A nanobody against a transcriptional regulator

The binder, a 118-residue nanobody, covers a patch of a transcriptional regulator made of helices, strands and adjoining loops. The surface mixes aromatic side chains and a methionine with polar and charged groups, many of them arginines and lysines.

Target sequence: MADDLFKALADPTRRTILDELAEKSGQTLFEICSRLSMKHRLGISRQAVSQHLAVLEAAGLVETRREGRYKFHDLNTAPLGQITERWPAPDPSGPEESPP

Starting binder: EVQLVESGGGLVQPGGSLTLSCAASGFTVSSYDMAWYRQAPGKKRELVAGIYNEPSDAYMDSVKGRFTISRDNAKNSVYLQMNSLRAEDTAVYYCAADGGSDSDDDYWGQGTLVTVSS

A model of the two together, with the target as the first chain:
């Protein structure tokens, strides 16, 4: 479980996908591919992006919903709580920075 | 059968304007994410502009402020208005539509040539 989360986050393309989903929720594979190409100049195939999304979904970081012929992808940050639960902040009186 | 047919390409002088059209059949353009790509000789195909399901459009940096993507649901068509054309805009322009969650591929038109030259 936690190993899947760290594996999913280790890839820079997958982090870029998460960044785009954080900026705009509810994207199809088509839109995600477009944004990666246009904004980040990533020349990766539709199939490769689809595989990245499957890894993110398996880790719980992406949730999907189907509306008609579309499959929309939404960011889910809930699993990131596993990181702070595994290594809790040692002192609540410390700096006002959120754990990752 | 899904078909995308581009038109409106041609020869134009620098600073000129063209409107590209993409007529769709076999689906309703208002229900699909769609985009325009271009491919110059010897270069890789690149995304120029996209128009997405929730009203959201996006442009490559070099065309922002010059190109506008739009749809006309009554004509089941998508357009690319190209203003202030430059020599580097010379390319074959392709219309593409999202193939859907159950498809391995997107749909593509045959392309229309735009040449920007004096």

Numbering is sequential along each chain and follows no antibody scheme. All structures, and all judgments of whether an edit strengthens, weakens or preserves binding, are computed rather than measured.

At the start, binder Asp33, Ala35, Tyr52, Asp98 and Asp106 surround target Phe30, while binder Asp102 and Asp106 form salt bridges with target Arg66 and Arg46, respectively. Each variant is made from, and compared with, the best design so far, called the reference.

1. Met34Phe and Ser101Asp alter CDR1 and CDR3. Met34 only grazes target Phe30, whereas Ser101 hydrogen-bonds to target Arg66 and the Arg69 backbone and lies against Tyr70 and Lys71. Following these edits, the binder is predicted to bind about as strongly as before, and the reference stays. The variant's placement is too uncertain to explain the tolerance.

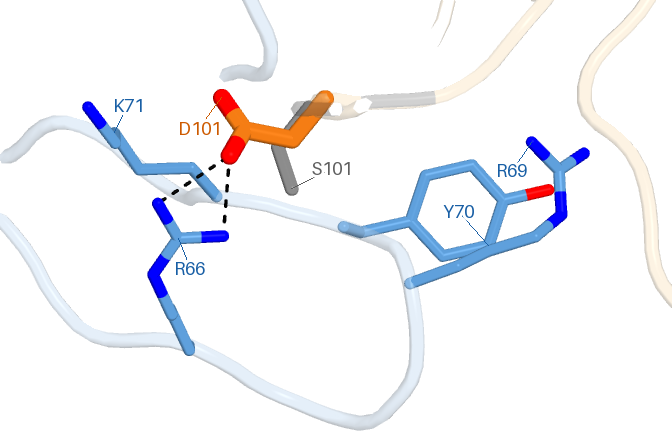
Ser101Asp, with the old side chain in gray, the new one in orange, and target Arg66, Arg69, Tyr70 and Lys71 in blue. The close-ups each come from a single predicted structure, whose polar contacts are dashed; some don't hold up in repeat predictions, and the text doesn't count them.

2. Glu54Gln removes a CDR2 charge at the edge of target Lys24, and Ser101His replaces the serine bonded to target Arg66 and Arg69. Effect on affinity: essentially none expected, so neither edit is kept. The new contacts are unclear, but the result suggests that serine is not essential at position 101 in this background.

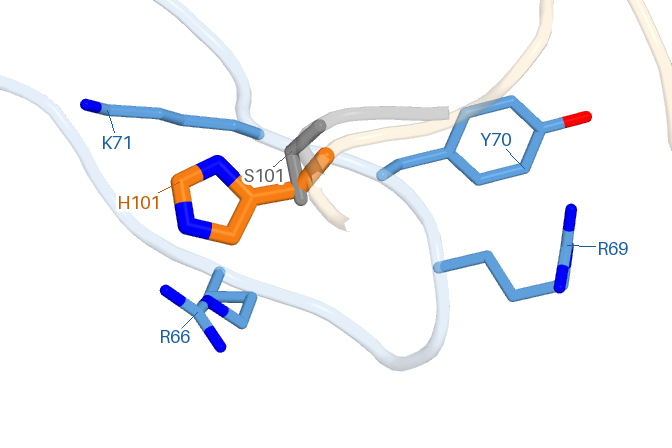
Ser101His beside target Arg66, Arg69, Tyr70 and Lys71.

3. Ser56Thr adds a methyl group to a CDR2 residue that hydrogen-bonds to target Lys24. If it is engineered into the binder, the target is expected to find a largely unchanged partner, and the reference stands. Threonine may preserve the bond through its own hydroxyl, though no reliable model shows this.

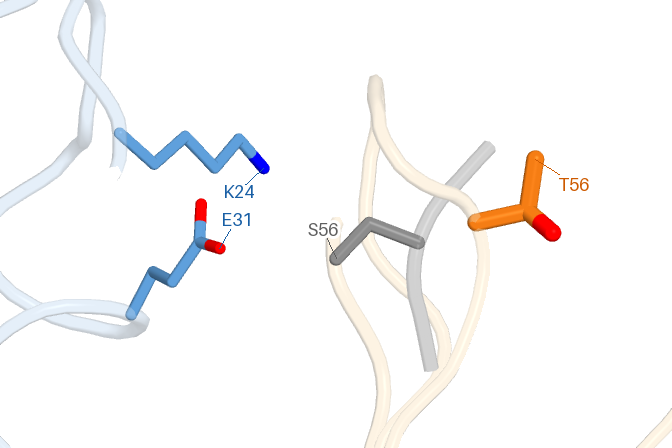
Ser56Thr near target Lys24 and Glu31.

4. Here Asp98Phe is examined, in CDR3, where the aspartate rests on target Phe30 and makes a backbone hydrogen bond to target Arg69. Predicted binding is about the same, and the edit is not kept. Phe98 contacts target Phe30 and Arg46, and binder Asn53 meets target Tyr70, but positions 98 and 101 lose their hydrogen bonds. The new packing may offset those losses.

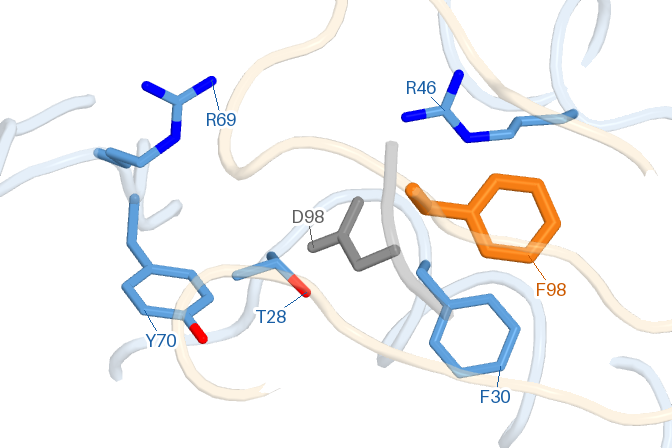
Asp98Phe among target Phe30, Arg46, Arg69 and Tyr70.

5. Ala96Gly and Asp102Arg both fall in CDR3. Ala96 scarcely reaches target Phe30, while Asp102 pairs with target Arg66. Following these edits, the binder is predicted to bind more weakly, and both are dropped. The geometry is uncertain. Replacing a salt bridge with two positive charges is a plausible cause, although glycine could also loosen the loop's base.

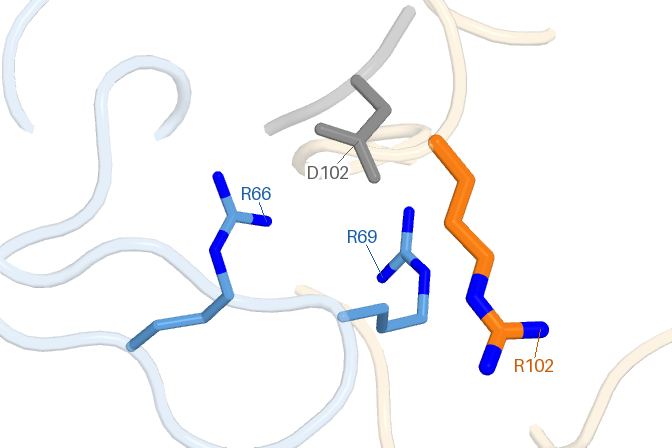
Asp102Arg, laid onto the reference pose, with target Arg66 and Arg69.

6. Tyr52Trp enlarges a CDR2 ring that sits against target Phe30, Glu31 and Ser34 and hydrogen-bonds to the last. Asp98Ser shortens another neighbor of target Phe30. Predicted effect on affinity: detrimental, so the reference stays. The indole may be too bulky for the helix surface, but there is no dependable structure and the serine may contribute.

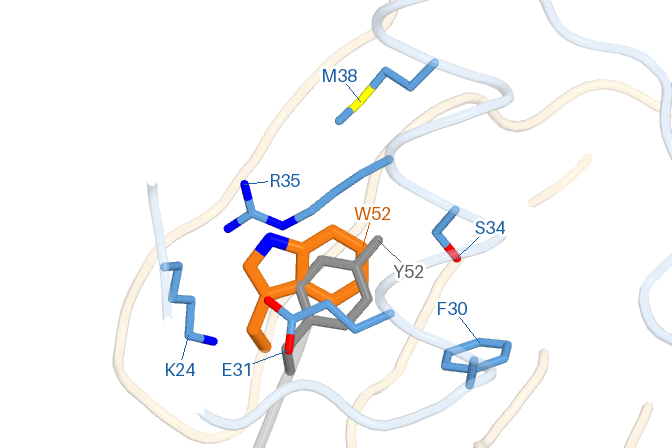
Tyr52Trp with target Phe30, Glu31, Ser34 and Arg35.

7. Asp33Leu replaces a CDR1 residue that hydrogen-bonds to target Thr28, touches Phe30 and lies near the like charge of Glu31. Ser101Gly removes the side chain bonded to target Arg66. With both engineered in, the target is expected to find a looser partner, and neither is kept. The contacts cannot be assigned, but losing the Thr28 bond may cost more than relieving the repulsion gains, and glycine may add flexibility.

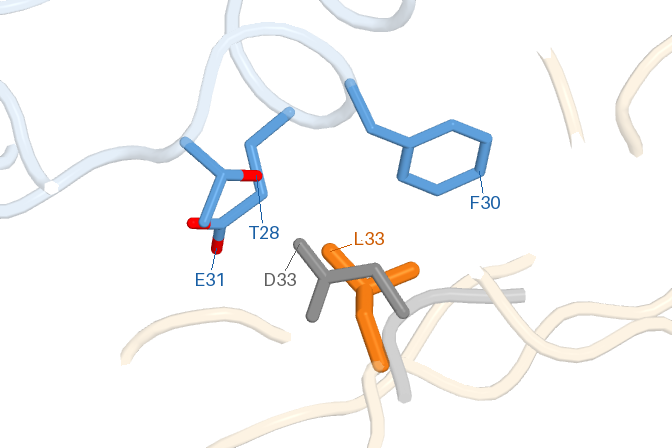
Asp33Leu beside target Thr28, Phe30 and Glu31.

8. Here Asn53Leu and Asp98Thr are examined. Asn53, in CDR2, brushes target Phe72, and Asp98 contacts target Phe30 and Arg69. Predicted binding is greatly enhanced, and this variant becomes the reference. Leu53 nestles against target Tyr70 and Phe72, while Thr98 stays on Phe30 and makes its backbone hydrogen bond to Tyr70 instead of Arg69. Binder Met60 takes over from Ala58 against target Met38, binder Asp33 is no longer close to target Glu31, and binder Ser101 loses its bond to target Arg66. Covering aromatic rings with leucine is a likely benefit, though the edits are not tested separately.

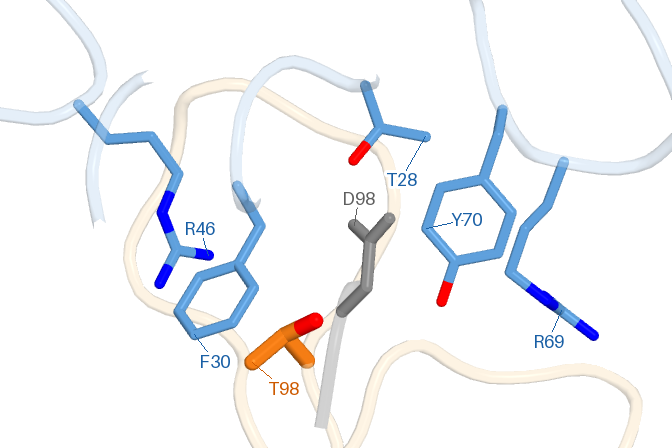
Asp98Thr among target Phe30, Arg46, Arg69 and Tyr70.

9. Tyr32Phe removes the hydroxyl from a CDR1 residue that lies against target Arg69 and hydrogen-bonds to it. Tyr52Asn removes the ring beside target Phe30, Glu31 and Ser34. Following these edits, the binder is predicted to bind much more weakly, and both are discarded. No trustworthy pose emerges, but lost packing at position 52 and a lost bond at 32 could both matter.

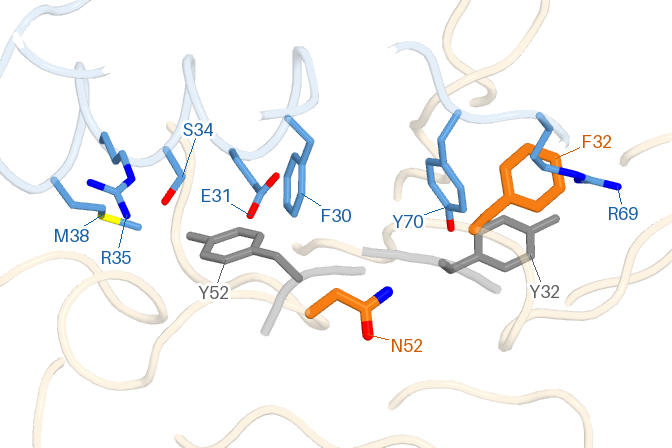
Tyr52Asn and Tyr32Phe with target Phe30, Glu31, Ser34 and Arg69.

10. Gly100Val adds a branched side chain where CDR3 skims target Arg69 and Tyr70. Predicted effect on affinity: strongly detrimental, so glycine stays. Val100 rests on target Arg69, but binder Thr98 loses its backbone bond to target Tyr70. The loop probably needs glycine's small size or backbone freedom to fit here.

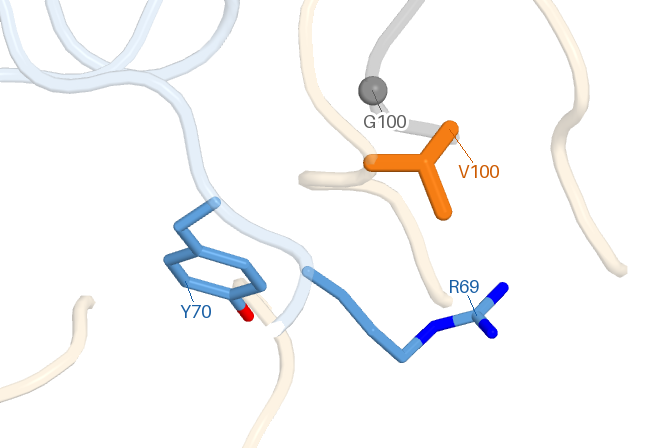
Gly100Val beside target Arg69 and Tyr70.

11. Ser31Met lengthens a CDR1 residue in marginal contact with target Tyr70, and Tyr52Asn replaces the ring on target Phe30, Glu31 and Ser34. If both are introduced, the target is expected to find a far looser partner, and the reference holds. The arrangement is unresolved. Sharing Tyr52Asn with variant 9 points toward the missing ring, without isolating it.

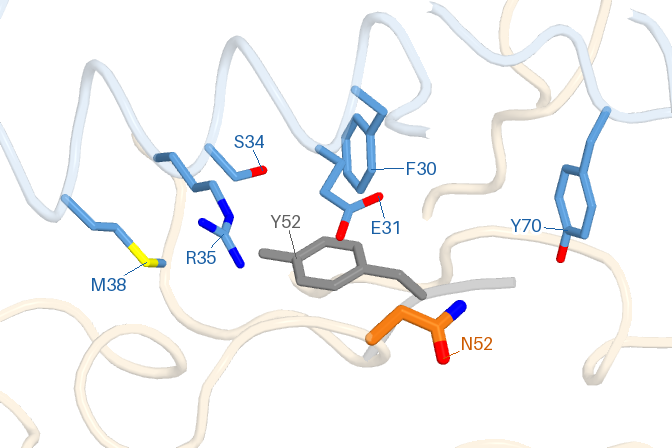
Tyr52Asn near target Phe30, Glu31 and Ser34.

12. Here Asp33Trp and Ala58Trp are examined. Asp33 hydrogen-bonds to target Thr28, touches Phe30 and now makes a backbone bond to Tyr70. Binder Ala58, in CDR2, just reaches target Arg35 and Met38. Predicted binding is greatly diminished, and neither edit is kept. Two large indoles may crowd the interface, although they cannot be placed with confidence.

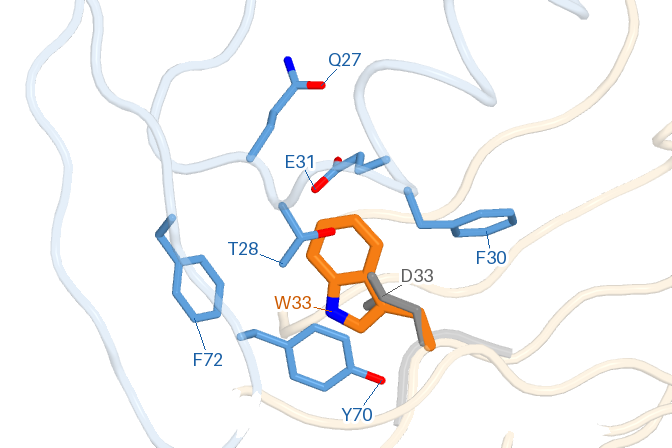
Asp33Trp, laid onto the reference pose, with target Thr28, Phe30, Glu31 and Tyr70.

13. Tyr32Phe and Asp33Glu change adjacent CDR1 residues, the first bonded to target Arg69 and the second to target Thr28 and Tyr70. Following these edits, the binder is predicted to bind more weakly, and the reference stays. Phe32 still lies on Arg69 but loses the hydrogen bond. Glu33 keeps its bonds and adds packing, yet brings its charge near target Glu31. The lost bond and the repulsion may outweigh gains such as a salt bridge between binder Glu54 and target Lys24.

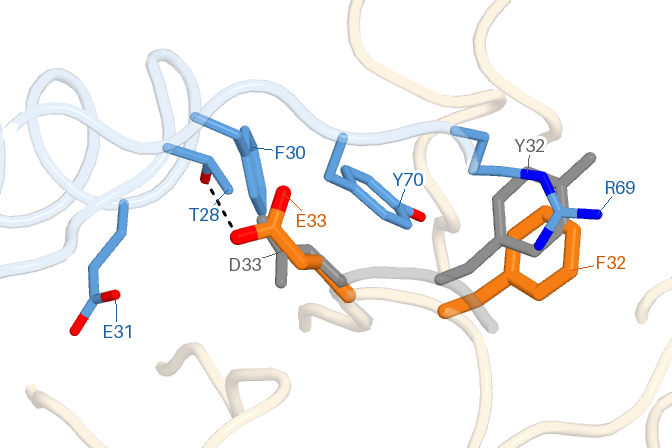
Asp33Glu and Tyr32Phe with target Thr28, Glu31, Arg69 and Tyr70.

14. Tyr52Gly strips away the side chain on target Phe30, Glu31 and Ser34, and Asp104Asn neutralizes a CDR3 residue at the fringe of target Arg46. Predicted effect on affinity: strongly detrimental, so both are dropped. The model leaves the contacts open, but an unfilled space at position 52 seems the likelier cause.

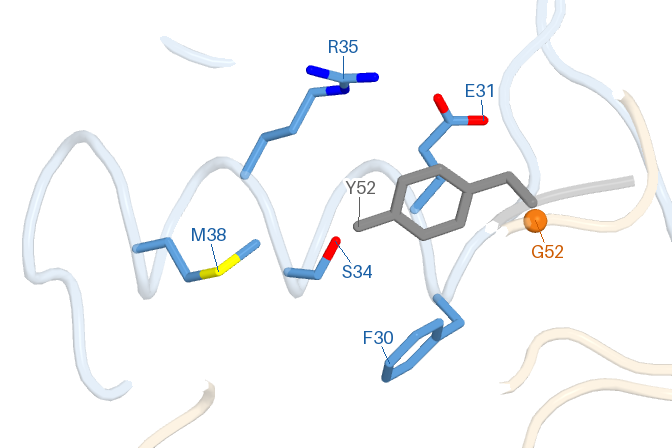
Tyr52Gly, laid onto the reference pose, with target Phe30, Glu31 and Ser34.

15. Tyr32Ile replaces the residue that both lies along target Arg69 and hydrogen-bonds to it. If it is engineered in, the target is expected to find a much looser partner, so tyrosine stays. The pose is uncertain, but the lone edit shows that this position matters. Isoleucine offers arginine neither a flat ring nor a hydroxyl, which probably explains the loss.

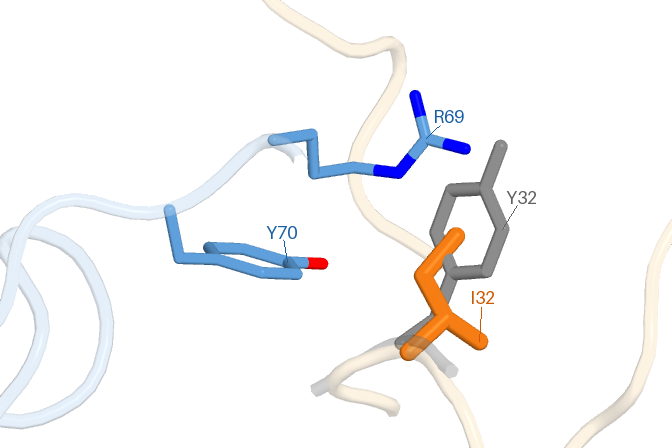
Tyr32Ile, laid onto the reference pose, with target Arg69 and Tyr70.

16. Here Tyr52Lys and Thr98Leu are examined. Both original residues touch target Phe30, and they bond to target Ser34 and Tyr70, respectively. Predicted binding is sharply diminished, and neither edit is kept. No reliable structure is available. A flexible, charged lysine is probably a poor substitute for a ring, even near target Glu31, and leucine may add to the cost.

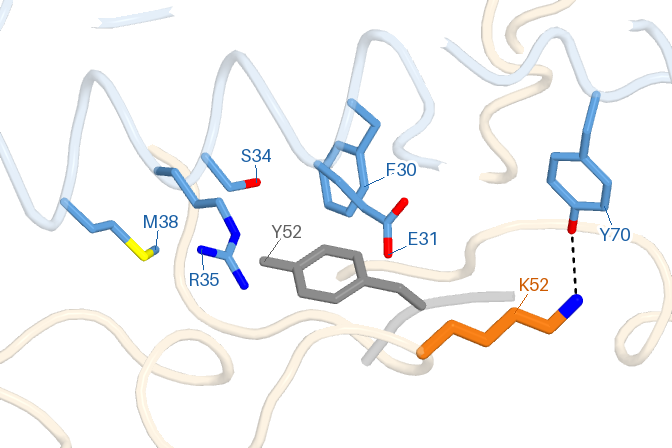
Tyr52Lys near target Phe30, Glu31, Ser34 and Arg35.

17. Tyr52Phe removes only the hydroxyl from the residue that hydrogen-bonds to target Ser34. Following this edit, the binder is predicted to bind more strongly, and the variant becomes the reference. Phe52 loses the bond but keeps its packing against target Phe30, Glu31 and Ser34. The ring appears to be what counts, and the hydroxyl may cost more to remove from water than its bond repays.

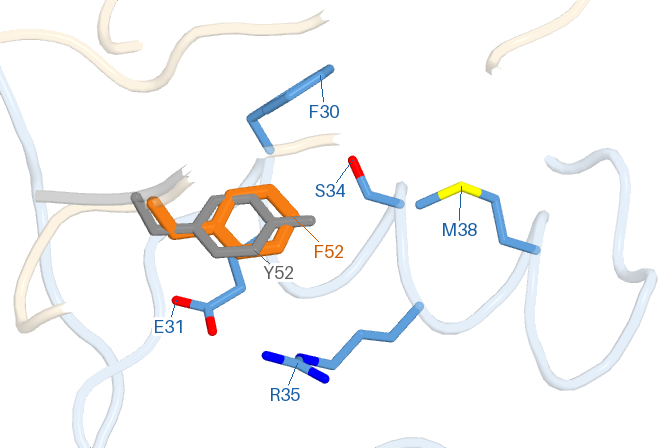
Tyr52Phe beside target Phe30, Glu31 and Ser34.

18. Glu54Ser and Thr98Asp remove an acid from CDR2 and place one in CDR3. Glu54 forms a salt bridge with target Arg65, makes a backbone bond to Lys24 and touches Phe72, but lies near the like charge of Glu67. Binder Thr98 contacts target Phe30 and Tyr70. Predicted effect on affinity: beneficial, and both edits are kept. Ser54 hydrogen-bonds to target Lys24 and Glu31. Asp98 retains threonine's contacts and forms a salt bridge with target Arg46, as binder Asp106 loses its own. Binder Asp57 and Gly100 gain backbone bonds to target Arg35 and Arg46, respectively. Reduced repulsion and the new polar contacts may both help.

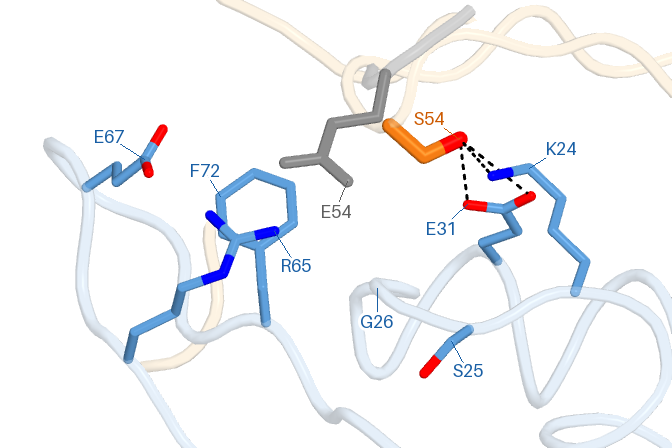
Glu54Ser among target Lys24, Glu31, Arg65, Glu67 and Phe72.

The best design overall is variant 18, which has a confidently modelled interface and is predicted to bind far more strongly than the start. It differs from the start by Tyr52Phe, Asn53Leu and Glu54Ser, since position 98 has returned to aspartate.

Final binder: EVQLVESGGGLVQPGGSLTLSCAASGFTVSSYDMAWYRQAPGKKRELVAGIFLSPSDAYMDSVKGRFTISRDNAKNSVYLQMNSLRAEDTAVYYCAADGGSDSDDDYWGQGTLVTVSS

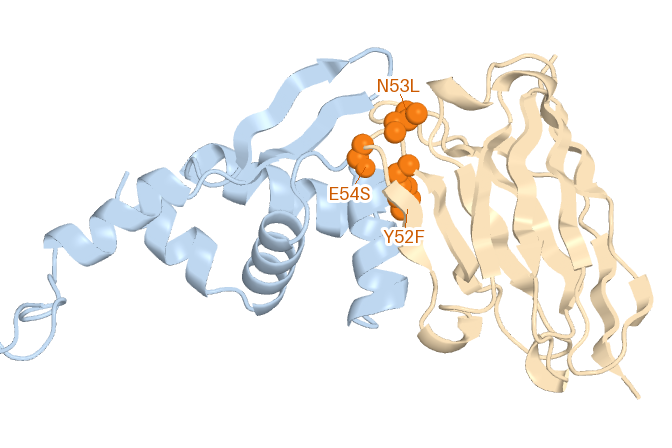
The final complex, with the target in pale blue, the binder in pale orange and the side chains that differ from the start as orange spheres.

For this target, the predictions favor covering the aromatic side chains with well-fitted hydrophobic ones: binder Phe52 against target Phe30, and binder Leu53 against target Tyr70 and Phe72. Around that core they favor binder Tyr32 on target Arg69, a short acid at position 33 bonded to target Thr28, and glycine at 100. The best design also has a small polar residue at 54 and aspartates at 98 and 102 facing target Arg46 and Arg66. Single edits support the choices at 32, 52 and 100, while the others rest on paired edits, and position 98 accepts several side chains.

The predictions disfavor losing the ring at binder position 32 and placing valine at 100. With the caution due to paired edits, they also disfavor small, charged or oversized residues at 52, tryptophans at 33 and 58, and a positive charge opposite target Arg66.